Side-chain changes in a minibinder against a Bacillota acyl-CoA thioesterase

The surface covered by the binder, on an acyl-CoA thioesterase from Bacillota, consisted of a helix near the C-terminus and the strands and loops beside it. Along this helix, alanines and a leucine lay among charged side chains.

Target sequence: MKEPFRAKQSEVAISNLMQPFQSNTYGKIHGGEIMKMMDNAAGIIAHRHCRTFIATARVDQMEFHIPISIGNLVICEGRLTYVGKHSMEVMVTVLVDDLDADSPLKVALTSYFTLVAIDKNGKPVPVPPLEVVTEEDKKLYEEGKARYLAYKASREEHS

Starting minibinder of 85 residues: HLSRKERARLLVEEILQVLAEHGLSSPDLEEQKAKHERAKGESEEKFLKAAIVIANNLATKYRNTGAAEQVSDLYVQIASIVEEN

The two are predicted to dock like this:
Amino acid sequence: MKEPFRAKQSEVAISNLMQPFQSNTYGKIHGGEIMKMMDNAAGIIAHRHCRTFIATARVDQMEFHIPISIGNLVICEGRLTYVGKHSMEVMVTVLVDDLDADSPLKVALTSYFTLVAIDKNGKPVPVPPLEVVTEEDKKLYEEGKARYLAYKASREEHS
Amino acid sequence: HLSRKERARLLVEEILQVLAEHGLSSPDLEEQKAKHERAKGESEEKFLKAAIVIANNLATKYRNTGAAEQVSDLYVQIASIVEEN
């Protein structure tokens, strides 16, 4: 008997079989449906990490590389990549499974969500540190820090 | 020894060179080049803020290209310079 698969605490996957009511008139799934799934995956990861109320503060620019159609299985995988004092970055990858094809999952897009830990009154609270172990963890962490610094710099530029 | 401004400037220019070597071009790229040129005349603090923003925009724009790894590595180096005190 195989042991049950368990996602790491800093990772989550959400899947949905895309239905006709989620599509435009050409059978292509509305981008907003995918964005909602991505936000849900990011929110779960942030909540599990800090166990507080969570607000999505910022979403990176999104570019779909492949169309998503009715009947596709869409899988949103989230991974916590960087934490600041009160914020978390989740890398969300959207995978598409054409159930009628014997082919690998295709990556439709990857995007970065920034979420803030808050108390019941909406005030920011501290985020627990992220454990950085592998070289891949370090790379994602440093890239996330760079995005945070760029965001801060851009905000000061406009103020 | 090179200043933080000069080290960051060279790294931004290296990002631009990597993109050129990959044959990558867009109106967005030309906008970032112009922003970089304008920033060269600014104080070190203002230049470093512009550099990290430019690097972020380019790393994001070209993340799904053959240049992505090289650009990301240079971007992280710029971020490291920005953090220095």

All structures and outcomes described here came from computational prediction, and none was measured in the laboratory. Each round made one change to the parent, meaning the best design up to that point.

The first round put phenylalanine in place of Asn64, in a binder loop, and the modelled interaction got weaker. The ring still lay against target His65 but could not reproduce the asparagine's hydrogen bond to it. Binder Arg63 also lost contact with target Asp60 and Tyr112, as did binder Glu69 with target Lys139.

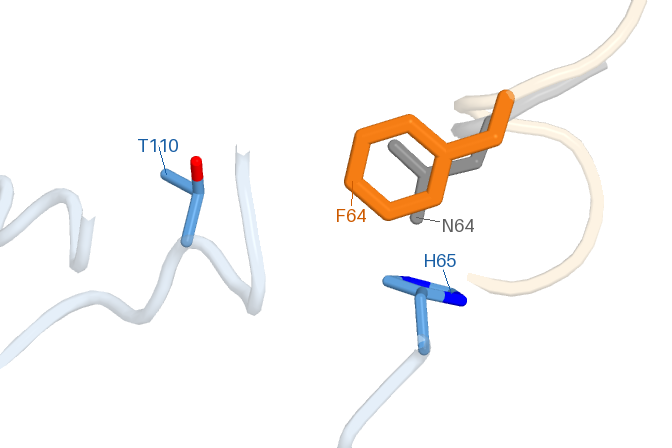
Phenylalanine (orange) in place of Asn64 (gray), with target His65 and Thr110 (blue). In every panel, a dashed line is a polar contact in that particular model; some don't hold up in repeat predictions, and the text doesn't count them.

Aspartate in place of Asn56, in the binder's third helix, was predicted to be highly advantageous. Both side chains rested on target Ala150, but the aspartate added a salt bridge to target Arg58. This pairing apparently outweighed the loss of a bridge from binder Lys35 to target Glu157 and a new proximity of like charges, binder Arg63 and target Arg147. The variant became the parent.

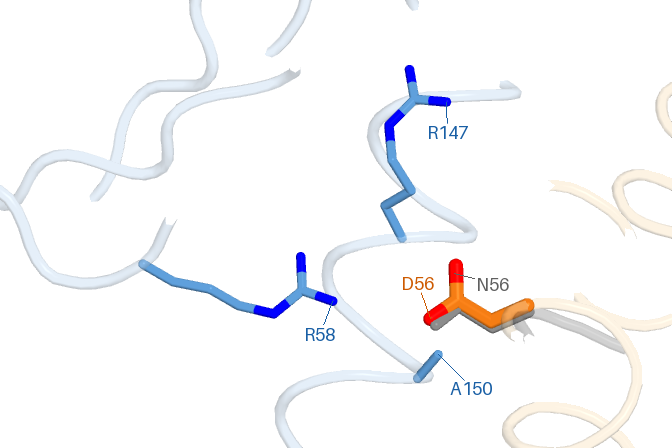
Aspartate in place of Asn56, with target Arg58, Arg147 and Ala150.

With aspartate in place of Ser72, in the binder's fourth helix, the modelled interaction became much weaker. The serine had formed a hydrogen bond to target Glu143, whereas the aspartate set a negative charge against that carboxylate, probably repelling it. The bridge between binder Glu69 and target Lys139 also disappeared.

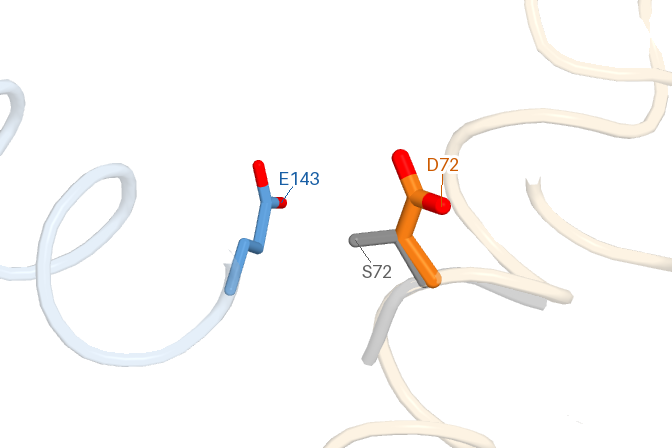
Aspartate in place of Ser72, beside target Glu143.

Glutamate in place of the parent's Asp56 was predicted to be very damaging. It preserved the bridge to target Arg58 and the contact with Ala150, and also reached Arg147, which was no longer close to binder Arg63. These contacts did not explain the decline, although the longer side chain may have fitted less comfortably.

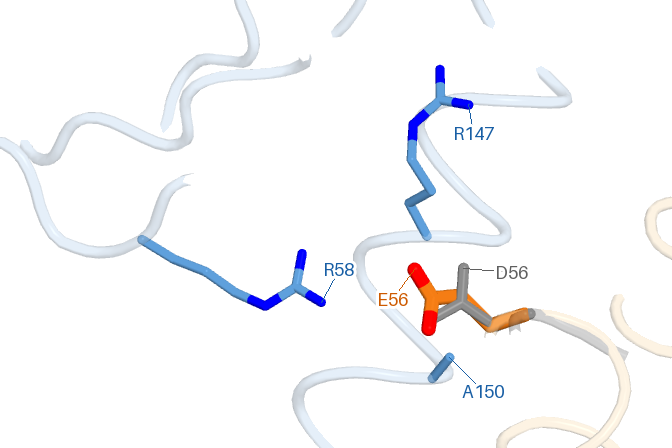
Glutamate in place of Asp56, with target Arg58, Arg147 and Ala150.

Next, valine in place of Ile52, in the third helix, weakened the modelled interaction. Isoleucine had spanned target Leu149 and Ala150, while valine, one carbon smaller, reached only Ala150. The likely cost was poorer coverage of this nonpolar patch.

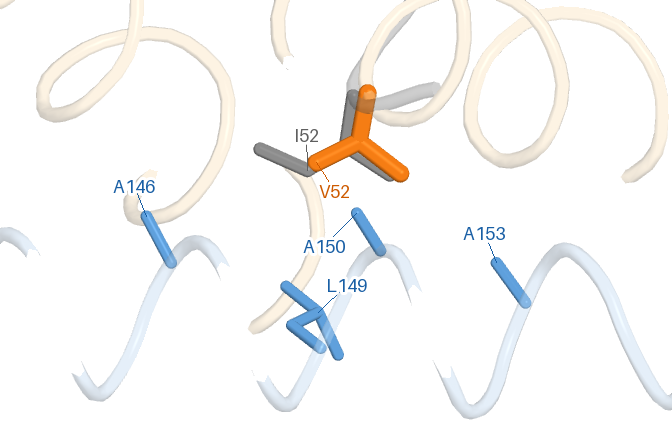
Valine in place of Ile52, with target Ala146, Leu149, Ala150 and Ala153.

At the adjacent position, phenylalanine in place of Val53 was predicted to do severe damage. Valine had nestled against target Ala153 and Ser154, and only the Ser154 contact survived. Such small residues let helices approach closely, which may have left too little room for a ring.

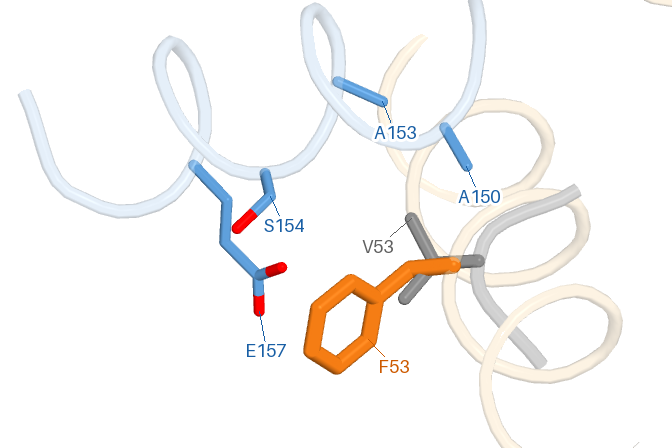
Phenylalanine in place of Val53, with target Ala150, Ala153, Ser154 and Glu157.

Glutamate in place of Tyr75, in the fourth helix, left the modelled interaction far weaker. Tyrosine had lain against target Ala146 and Arg147 and hydrogen-bonded to their backbone. The variant could not be placed reliably on the target, so its contacts were unknown, but the cost of burying a charge against alanine was a plausible cause.

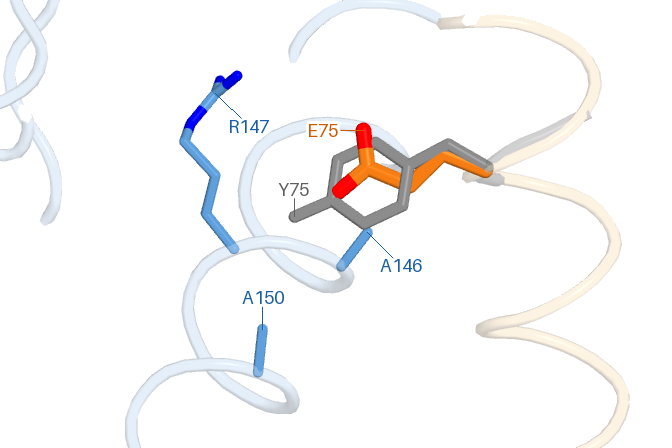
Glutamate in place of Tyr75, overlaid on the parent's pose, with target Ala146, Arg147 and Ala150.

Asparagine in place of Glu69, earlier in the same helix, was predicted to be tolerated. The salt bridge to target Lys139 gave way to a glancing contact, suggesting that this charge pair contributed little. With no clear gain, the parent kept its glutamate.

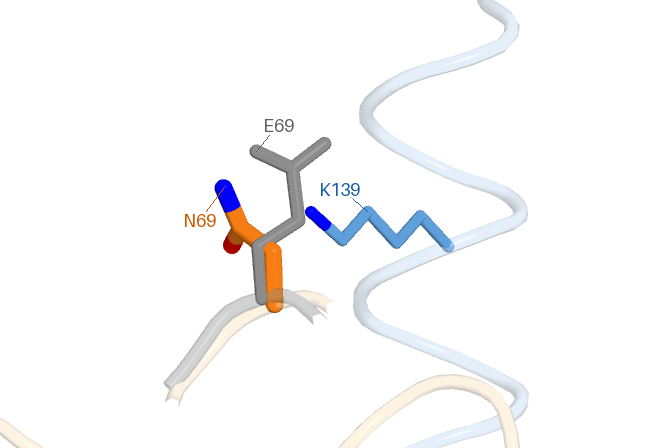
Asparagine in place of Glu69, with target Lys139.

The following round tested histidine in place of Val53, and the modelled interaction weakened sharply. Histidine only grazed target Ser154 and gave up the valine's contact with Ala153. Since a polar ring and a nonpolar ring had fared alike, bulk or shape seemed a likelier cause than polarity.

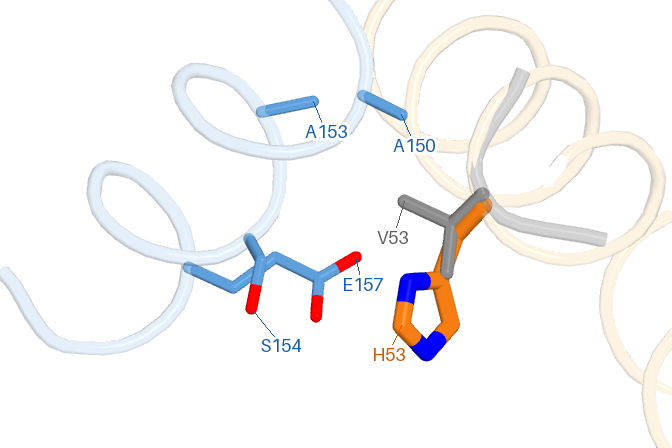
Histidine in place of Val53, with target Ala150, Ala153, Ser154 and Glu157.

Serine in place of Arg63, in the binder loop, was predicted to be highly damaging. Arginine had formed a salt bridge with target Asp60, donated a hydrogen bond to the Thr110 backbone and leaned on Tyr112. Serine, presumably too short, made no persistent contact with the target. Binder Glu69 also lost its bridge to target Lys139, and binder Tyr75 its packing against target Arg147.

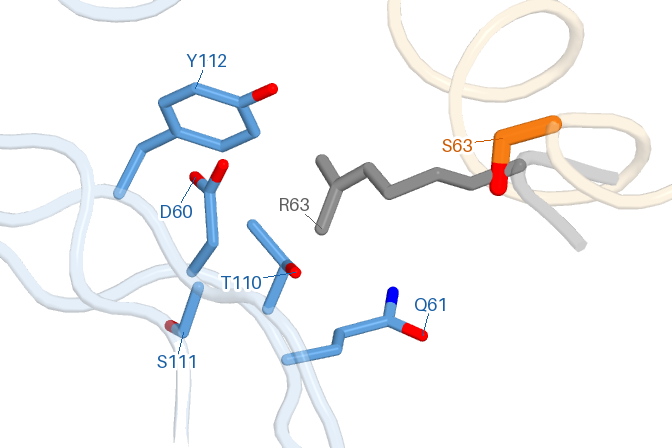
Serine in place of Arg63, with target Asp60, Gln61, Thr110, Ser111 and Tyr112.

Aspartate in place of Ile52 greatly weakened the modelled interaction. No dependable arrangement of the complex emerged, so new contacts could not be assigned. Target Leu149 and Ala150, which isoleucine had covered, offered a carboxylate no side-chain partner, and together with the valine result this suggested a need for both nonpolar character and reach.

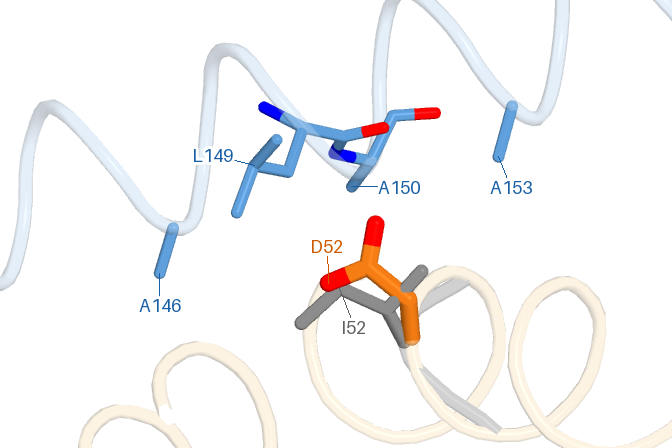
Aspartate in place of Ile52, overlaid on the parent's pose, with target Ala146, Leu149, Ala150 and Ala153.

With methionine in place of Tyr75, the modelled interaction got stronger. Methionine retained the contact with target Ala146 but gave up the backbone hydrogen bonds and the packing against Arg147. Binder Val53 now met target Ala150 and binder Asp56 met target Arg147, although binder Asp73 came near the like charge of target Glu143. A flexible, uncharged side chain may have let the helices settle together better than either tyrosine or glutamate allowed. This variant, which also carried Asp56, became the parent.

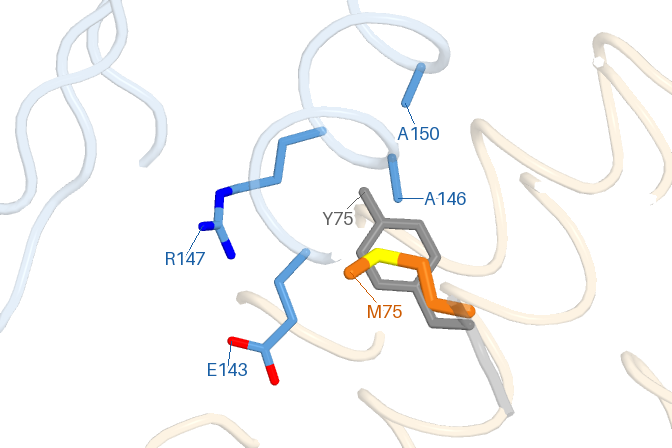
Methionine in place of Tyr75, with target Glu143, Ala146, Arg147 and Ala150.

Phenylalanine in place of the neighbouring Val76 was predicted to be severely damaging. Valine had touched target Glu142 and Glu143, but the ring met only Glu142. Binder Asp56 lost target Arg147 as binder Met75 gained it, and binder Asp73 drew away from target Glu143, hinting that the added bulk had shifted the interface. A new salt bridge from binder Lys61 to target Glu63 did not compensate.

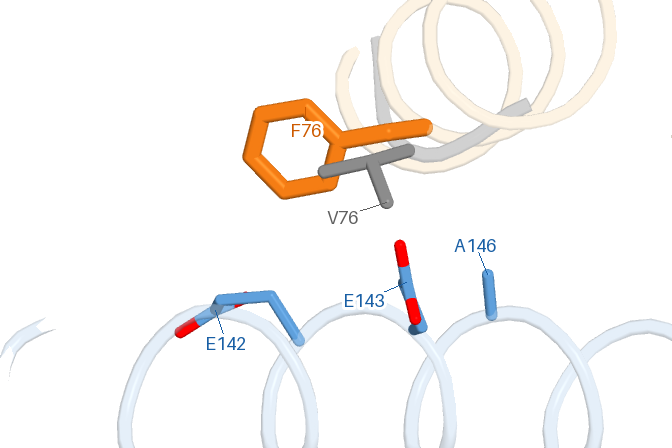
Phenylalanine in place of Val76, with target Glu142, Glu143 and Ala146.

Arginine in place of Lys49, in the third helix, left the modelled interaction essentially unchanged. Like lysine, it lay on target Ala153 and formed a salt bridge with Glu156, so either positive side chain seemed to serve. Extra packing against Glu156 brought no evident benefit, and the parent retained lysine.

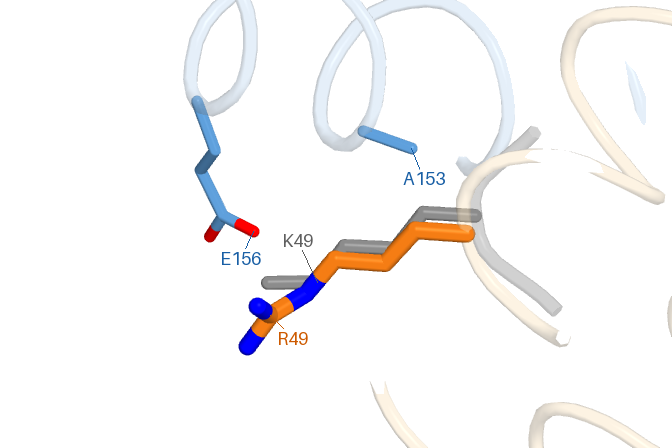
Arginine in place of Lys49, with target Ala153 and Glu156.

Tryptophan in place of Glu83, near the end of the fourth helix, made the modelled interaction much weaker. The ring touched target Lys145 and Leu149, the same partners as glutamate, but could not form the salt bridge to Lys145. Binder Thr60 also lost contact with target Gln61. The missing charge, the added bulk or both could have been responsible.

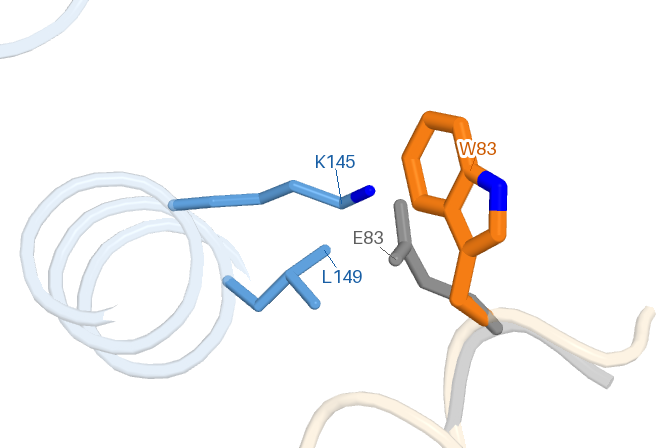
Tryptophan in place of Glu83, with target Lys145 and Leu149.

The best design overall carried aspartate in place of Asn56 and methionine in place of Tyr75. Its interface was predicted with confidence, and its modelled interaction was far stronger than that of the starting design.

Final sequence: HLSRKERARLLVEEILQVLAEHGLSSPDLEEQKAKHERAKGESEEKFLKAAIVIADNLATKYRNTGAAEQVSDLMVQIASIVEEN

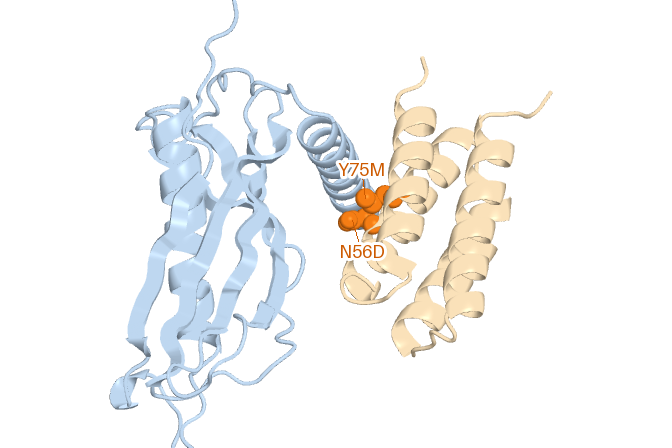
The final complex, with the target in pale blue, the binder in pale orange and the side chains changed from the start as orange spheres.

Taken together, the predictions favoured a binder that covered the target helix with closely fitting nonpolar side chains: isoleucine at binder position 52 over target Leu149 and Ala150, compact valines at 53 and 76, and methionine at 75 against target Ala146. Around these they favoured matched polar partners, above all a short acid at 56 for target Arg58, arginine at 63 for target Asp60 and the nearby strand, and glutamate at 83 for target Lys145. Neutral hydrogen-bonding residues were preferred at 64 and 72, facing target His65 and Glu143, whereas position 49 accepted arginine and position 69 accepted asparagine. The predictions argued against rings at 53, 64, 76 and 83, negative charge at 52, 72 and 75, a smaller side chain at 52 and a longer acid at 56.